A methionine near the end of a helix marked the site on this target, a response regulator from Chloroflexota. Beside it lay a largely nonpolar stretch of strand and loop, and beyond that a helix bearing arginines and a histidine. The binder was a nanobody (VHH) modelled across this surface.

Target sequence: MADAIMIVDDDRDFRTTLHEISQDEGWGVVSTEDGYQAIQLASMSPFDLVFMDIRMPGIDGVETFLKIKETLPECMVVMMTGHADQSLIKKALREGAITCLRKPVSIEQVLEIASKALPQR

Starting nanobody: QVQLVESGGGSVQPGGSLRLSCVVSGYTGSPNIVGWFRQVPGKGLEWVSGIWILVSKAYYADSVKGRFTISQDNAKNTVYLQMNSLKPEDTAMYYCAALLYDYYSGTNNVYWGKGTQVTVSS

All structures and outcomes described here were computed, with each design judged at its predicted interface, and none was measured. Residues are numbered sequentially along each chain, without an antibody numbering scheme.

In the starting model, that methionine, Met44, was surrounded by the binder's Phe37, Trp47, Leu99 and Val110. Of the nanobody's binding loops, CDR1 and CDR2 lay against the target strand containing Val30, while CDR3 reached across to the target's Arg12, Arg15 and His19. Each mutant was made from the current lead, the best design up to that point, and compared with it.

The first mutant had aspartate in place of Asn108, a CDR3 residue that rested against the target's Val30 and hydrogen-bonded to the backbone of Ser31. Predicted binding was much stronger, and this became the current lead. Aspartate made the same contacts as asparagine. Elsewhere, the binder's Val55 met the target's Gly28 and its Lys57 bonded to the backbone of Ala2, while Leu54 left the target's Gln23. The nanobody may have settled a little differently, but the local contacts did not explain so large a gain.

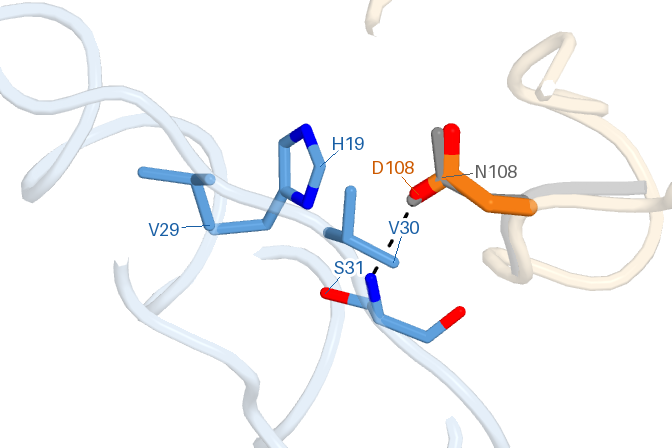
Aspartate (orange) in place of Asn108 (gray), with the target's His19, Val29, Val30 and Ser31 in blue. The close-ups each come from a single predicted structure, whose polar contacts are dashed; the description keeps to bonds found in a majority of the models.

Glutamine was then put in place of Leu99, which extended from CDR3 to touch the target's Val30, Leu41 and Met44. The modelled interaction got much weaker, and leucine was kept. The mutant could not be placed on the target with confidence, so its contacts were unknown. A likely cause was the cost of burying a polar amide among side chains that offered it no good hydrogen-bonding partner.

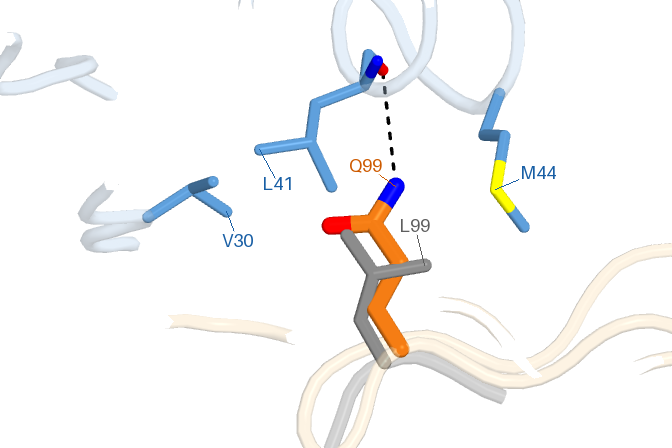
Glutamine in place of Leu99, with the target's Val30, Leu41 and Met44.

Another mutant carried threonine in place of Ala58, a CDR2 residue with no consistent target contact. Predicted affinity was essentially unchanged, and the substitution was not adopted. Threonine also stayed clear of the target, which probably explained its small effect, although the neighboring Lys57 lost its bond to the target's Ala2.

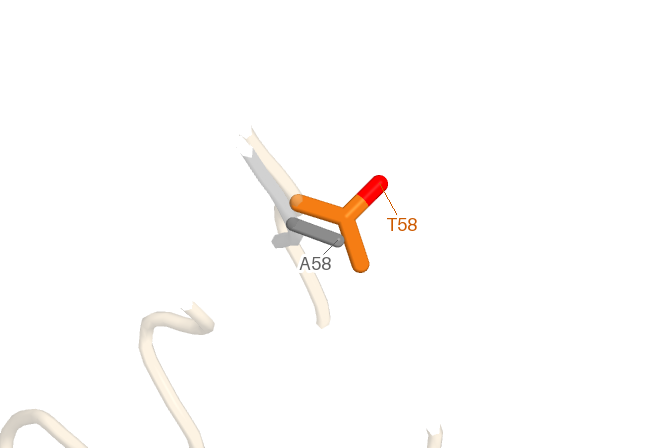
Threonine in place of Ala58, with no target residue near enough to show.

Phenylalanine was tried in place of Asp108, which touched Val30 and bonded to the Ser31 backbone on the target. Predicted binding stayed about level, so aspartate remained. The ring lay against the target's His19, Val30 and Ser31 without the hydrogen bonds, and several contacts shifted in the binding loops. Added packing may have compensated for the lost bonds. The result also suggested that a negative charge was not essential here.

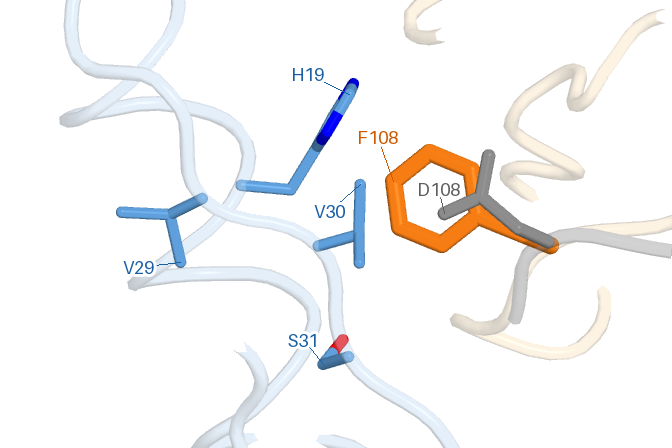
Phenylalanine in place of Asp108, beside the target's His19, Val29, Val30 and Ser31.

In CDR2, arginine was put in place of Tyr59, which leaned on the target's Pro46. This mutant was expected to be a much weaker binder and was dropped. Arginine still touched Pro46, bonded to its backbone and formed a salt bridge with the target's Asp48. However, the binder's Val55 lost contact with the target's Ala2 and Gly28, and Lys57 lost its bond to Ala2. Aromatic rings pack well against proline, and the new polar contacts apparently could not repay the loss of the ring and the loosening of CDR2.

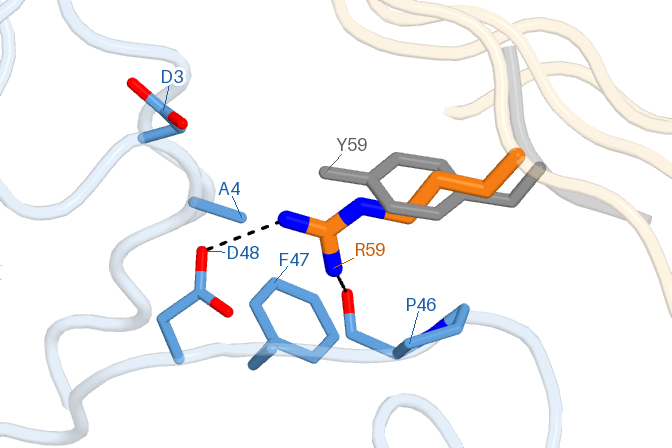
Arginine in place of Tyr59, near the target's Pro46, Phe47 and Asp48.

The next mutant had aspartate in place of Ser105, whose backbone in CDR3 hydrogen-bonded to the target's Arg15. Predicted affinity was lower, and serine stayed. The backbone bond survived, but no salt bridge formed despite the nearby arginines. The binder's Asn32, Trp47 and Val55 lost contacts with the target's Gln23, Pro46 and Gly28, respectively, so the cost may have come from a shift in the overall fit.

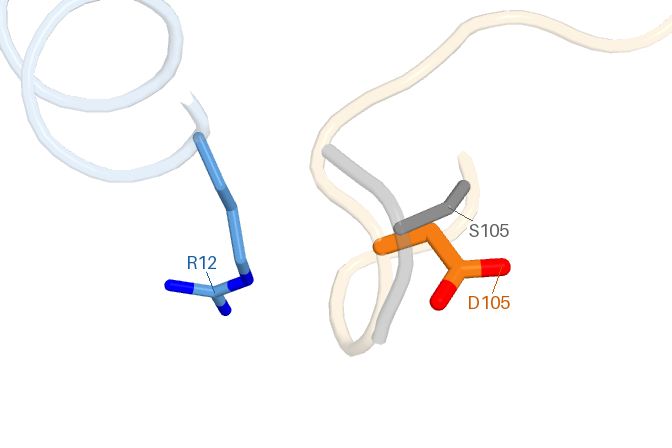
Aspartate in place of Ser105, with the target's Arg12.

Four substitutions then came together: leucine in place of Ile33, phenylalanine in place of Trp52, arginine in place of Tyr103 and threonine in place of Ser105. Ile33, in CDR1, had touched the target's Val30 and Ser45. Trp52, in CDR2, had covered the target's Ala4, Gly28, Val29, Val30 and Phe47 and bonded to Ser45, while the backbones of the two CDR3 residues had held Arg12 and Arg15. The modelled interaction got much stronger, and all four passed into the current lead.

Leu33 now touched the target's Met44, and Phe52 covered Ala4, Gly28 and Val30. Arg103 and Thr105 preserved the backbone bonds, with Arg103 adding a salt bridge to the target's Glu20. The binder's Val55 and Lys57 moved from Ala2 toward Gly26 on the target. Better nonpolar fit was a plausible reason, but no single substitution could be credited.

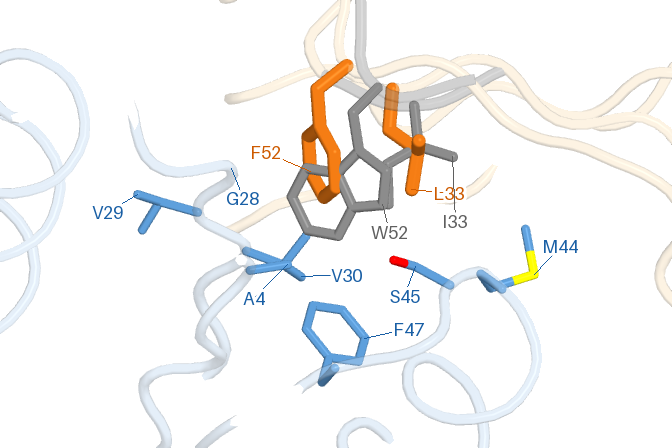
Phenylalanine in place of Trp52 and leucine in place of Ile33, with target residues including Ala4, Gly28, Val30 and Met44.

Isoleucine was next put in place of Phe52, the ring covering the target's Ala4, Gly28 and Val30. Predicted binding was much weaker, and phenylalanine was retained. Isoleucine reached only Ala4, and the binder's Lys57 lost both a salt bridge to the target's Asp3 and its bond to the Gly26 backbone. Nonpolar character alone seemed insufficient. Glycine leaves a strand's backbone exposed, and a flat ring probably covered that surface better than a short, branched chain.

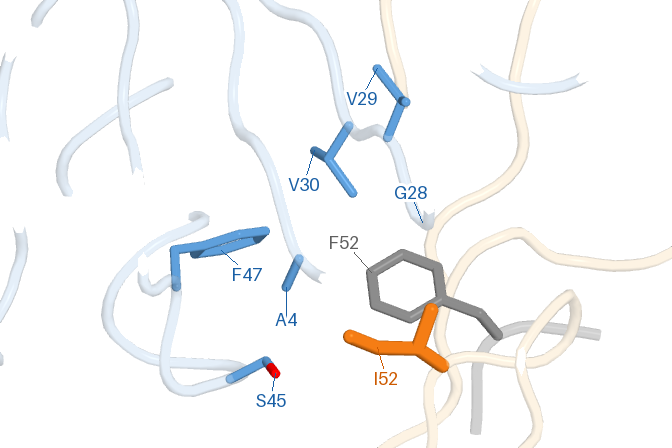
Isoleucine in place of Phe52, facing target residues including Ala4, Gly28 and Val30.

A combined mutant had leucine in place of each of Phe52, Tyr59 and Tyr101, and asparagine in place of Gly106. On the target, the rings had touched the Ala4 patch, Pro46 and His19, respectively, and the glycine backbone had bonded to Arg15. Predicted affinity was much lower, and the set was discarded. No reliable binding arrangement emerged. Removing several rings probably cost too much packing, though the individual effects could not be separated.

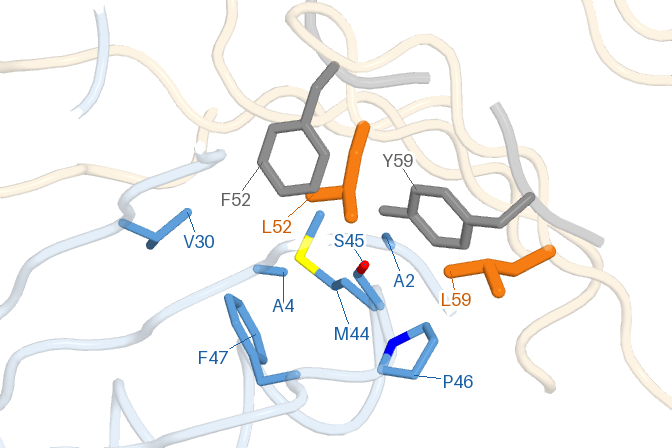
Leucines in place of Phe52 and Tyr59, with target residues including Ala4, Val30, Pro46 and Phe47.

In CDR3, arginine was tried in place of Tyr104, which held the target's Arg12 through its backbone. The modelled interaction was about as strong as before, and tyrosine stayed. Arginine made the same bond, consistent with a position where the main chain mattered more than the side chain.

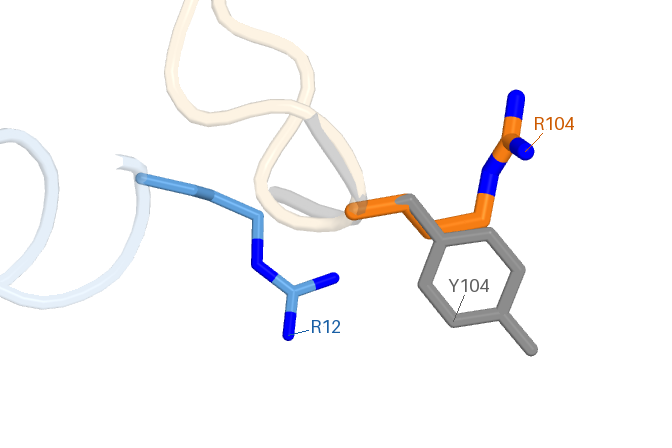
Arginine in place of Tyr104, beside the target's Arg12.

Arginine was also put in place of Lys57, the CDR2 residue paired with the target's Asp3 and bonded to the Gly26 backbone. Predicted binding hardly changed, and the current lead kept lysine. Arginine preserved these interactions and added some packing against Asp3, suggesting that either long, positive side chain could serve.

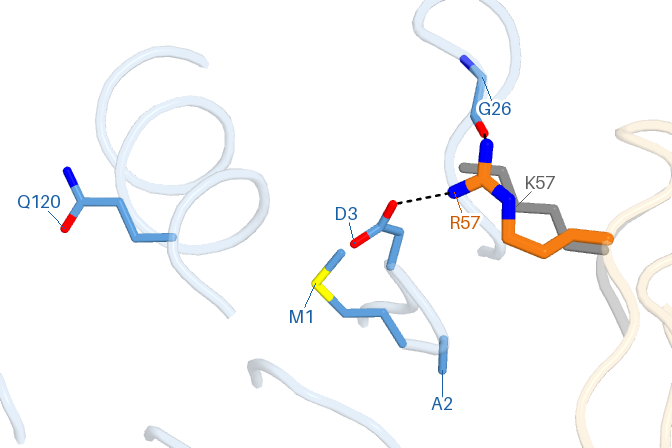
Arginine in place of Lys57, near the target's Ala2, Asp3 and Gly26.

Leucine in place of Tyr101 was then tested alone, at the CDR3 position that lay against the target's His19. The mutant was expected to be a weaker binder and was set aside. Leucine only grazed His19, although the binder's Leu54 regained contact with the target's Gln23. Tyrosine's broad ring probably offered the histidine a better packing surface.

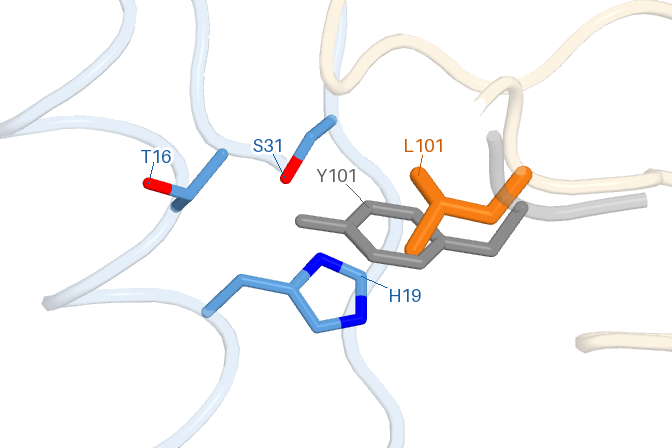
Leucine in place of Tyr101, with the target's Thr16, His19 and Ser31.

Another combination put tryptophan in place of Phe52, methionine in place of Thr107, asparagine in place of Asp108 and leucine in place of Val110. Phe52 had covered the target's Ala4 patch. In CDR3, Thr107 had touched the target's Thr32 and Glu33, Asp108 had held Val30 and Ser31, and Val110 had just brushed Leu41 and Met44. The modelled interaction got much weaker, and none was kept.

Tryptophan spread onto the target's Val29 and Phe47, methionine touched only Glu33, asparagine kept aspartate's contacts, and leucine pressed against Met44. The binder's Trp47 lost the target's Pro46, and Lys57 lost its bond to Gly26. Undoing the earlier gain at position 108 may have contributed, but the loss could not be assigned to one substitution.

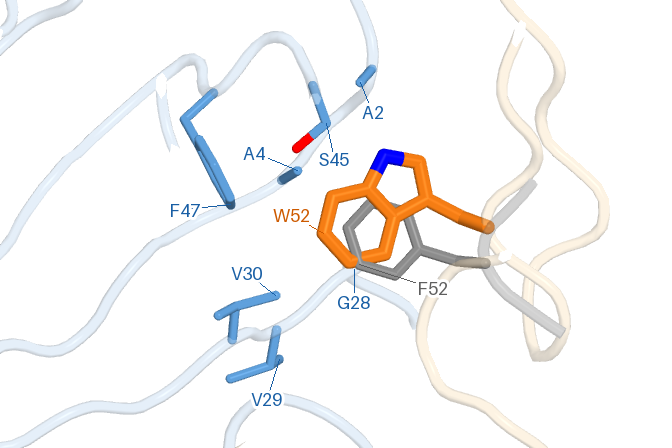
Tryptophan in place of Phe52, with target residues including Ala4, Gly28, Val29, Val30 and Phe47.

Tyrosine was restored in place of Arg103, which made a backbone bond to the target's Arg12 and a salt bridge to Glu20. Predicted affinity remained about the same, and arginine stayed. Tyrosine kept the backbone bond without the salt bridge, so that charge pair was unlikely to explain the large gain of the mutant that introduced it.

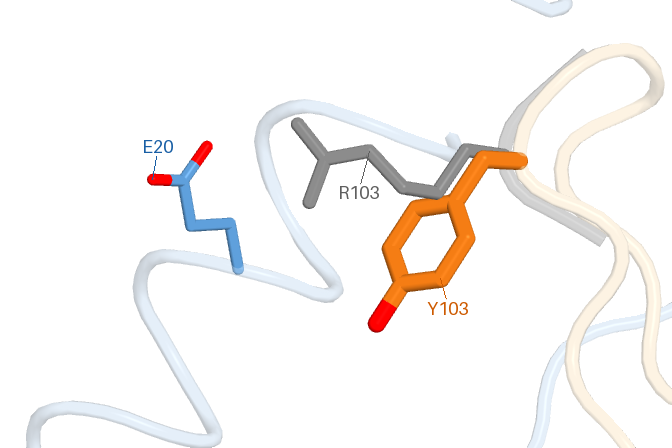
Tyrosine in place of Arg103, with the target's Glu20.

Alanine was put in place of Leu99, the CDR3 residue touching the target's Val30, Leu41 and Met44. Predicted binding was stronger, and this mutant became the current lead. Alanine touched only Met44, but the binder's Leu33 gained contact with the target's Ser45, and Trp47 with Met44 and Ser45. A smaller side chain may have let its neighbors settle closer. Taken with the glutamine result, this suggested that the position needed nonpolar character more than bulk.

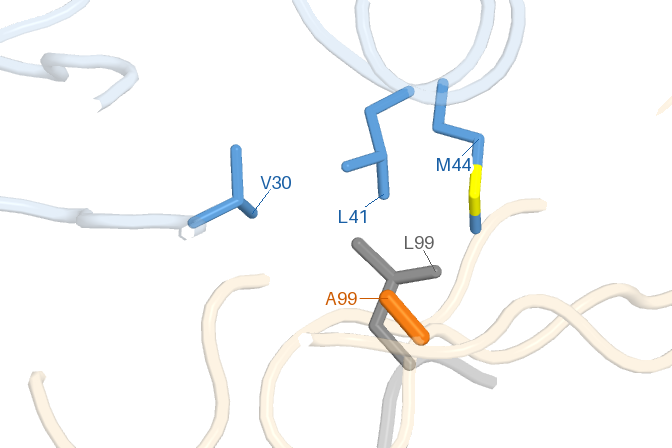
Alanine in place of Leu99, with the target's Val30, Leu41 and Met44.

A further mutant combined valine in place of Phe52, glutamate in place of Tyr59, leucine in place of Tyr101 and histidine in place of Gly106. Phe52 by now covered the target's Ala4, Gly28, Val29, Val30, Ser45 and Phe47. Tyr59 engaged the target's Ala2 and Pro46, Tyr101 touched His19, and Gly106 bonded to Arg15. This was expected to be a much weaker binder, and the current lead stood.

Valine reached only Ala4 and Gly28, and glutamate only Pro46. Leucine did touch His19, while histidine kept the backbone bond and added contacts with the target's Thr16 and His19. Lost aromatic packing was again a likely cause, in line with the single substitutions at positions 52, 59 and 101, but the effect of histidine was not isolated.

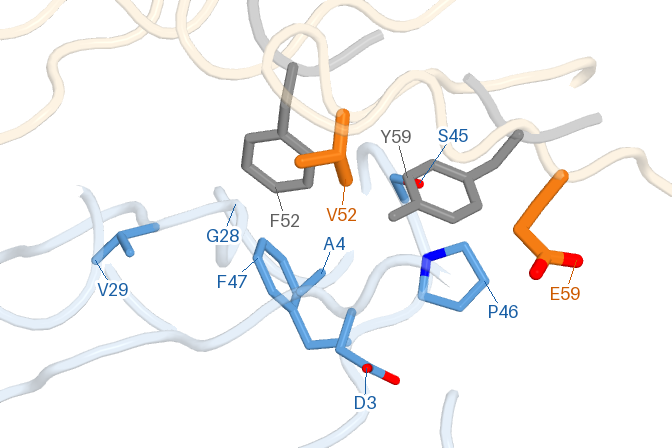
Valine in place of Phe52 and glutamate in place of Tyr59, with target residues including Ala4, Gly28 and Pro46.

Glycine was tried in place of Val110, which now sat against the target's Gln40, Leu41 and Met44. Predicted affinity was lower, and valine was kept. Glycine scarcely reached Met44, the binder's Trp47 and Ala99 lost their packing against it, and Tyr59 came away from the target's Pro46. Valine probably supported the surrounding cluster as well as making its own contacts.

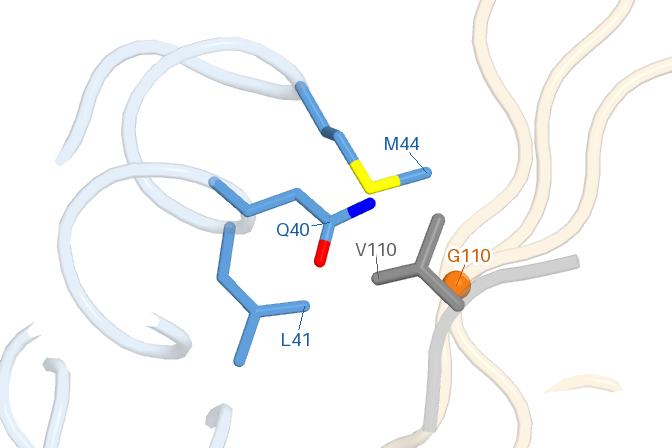
Glycine in place of Val110, with the target's Gln40, Leu41 and Met44.

The best design overall was the lead that acquired Ala99. It differed from the start by Leu33, Phe52, Ala99, Arg103, Thr105 and Asp108. Its interface was modelled with confidence, and its predicted binding was much stronger than that of the starting nanobody.

Final sequence: QVQLVESGGGSVQPGGSLRLSCVVSGYTGSPNLVGWFRQVPGKGLEWVSGIFILVSKAYYADSVKGRFTISQDNAKNTVYLQMNSLKPEDTAMYYCAAALYDRYTGTDNVYWGKGTQVTVSS

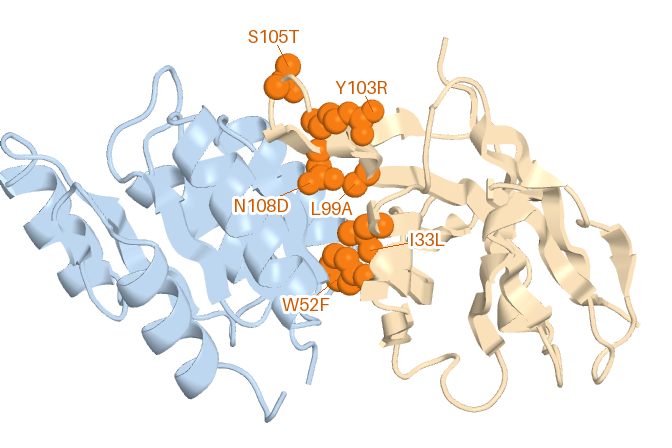
The final complex, with the target in pale blue, the binder in pale orange and the side chains changed from the start as orange spheres.

Against this target, the predictions favored aromatic side chains on the binder: phenylalanine at 52 over the target's Ala4 and Gly28 to Val30, tyrosine at 59 against Pro46, and tyrosine at 101 against His19. Around the target's Met44 they favored a close nonpolar cluster, with a small alanine at 99 and valine at 110 alongside Leu33, Phe37 and Trp47. At binder position 108, beside the target's Val30 and Ser31, aspartate was preferred to asparagine, and phenylalanine did about as well as aspartate. Either lysine or arginine at 57 suited the target's Asp3. Binder positions 103 to 106 held the target's Arg12 and Arg15 through their backbone, with tyrosine or arginine accepted at 103 and 104.

The predictions argued against nonaromatic replacements at 52, 59 and 101, a polar amide at 99, aspartate at 105 and removal of the side chain at 110. They gave no reason to trade a well-packed ring for an extra salt bridge.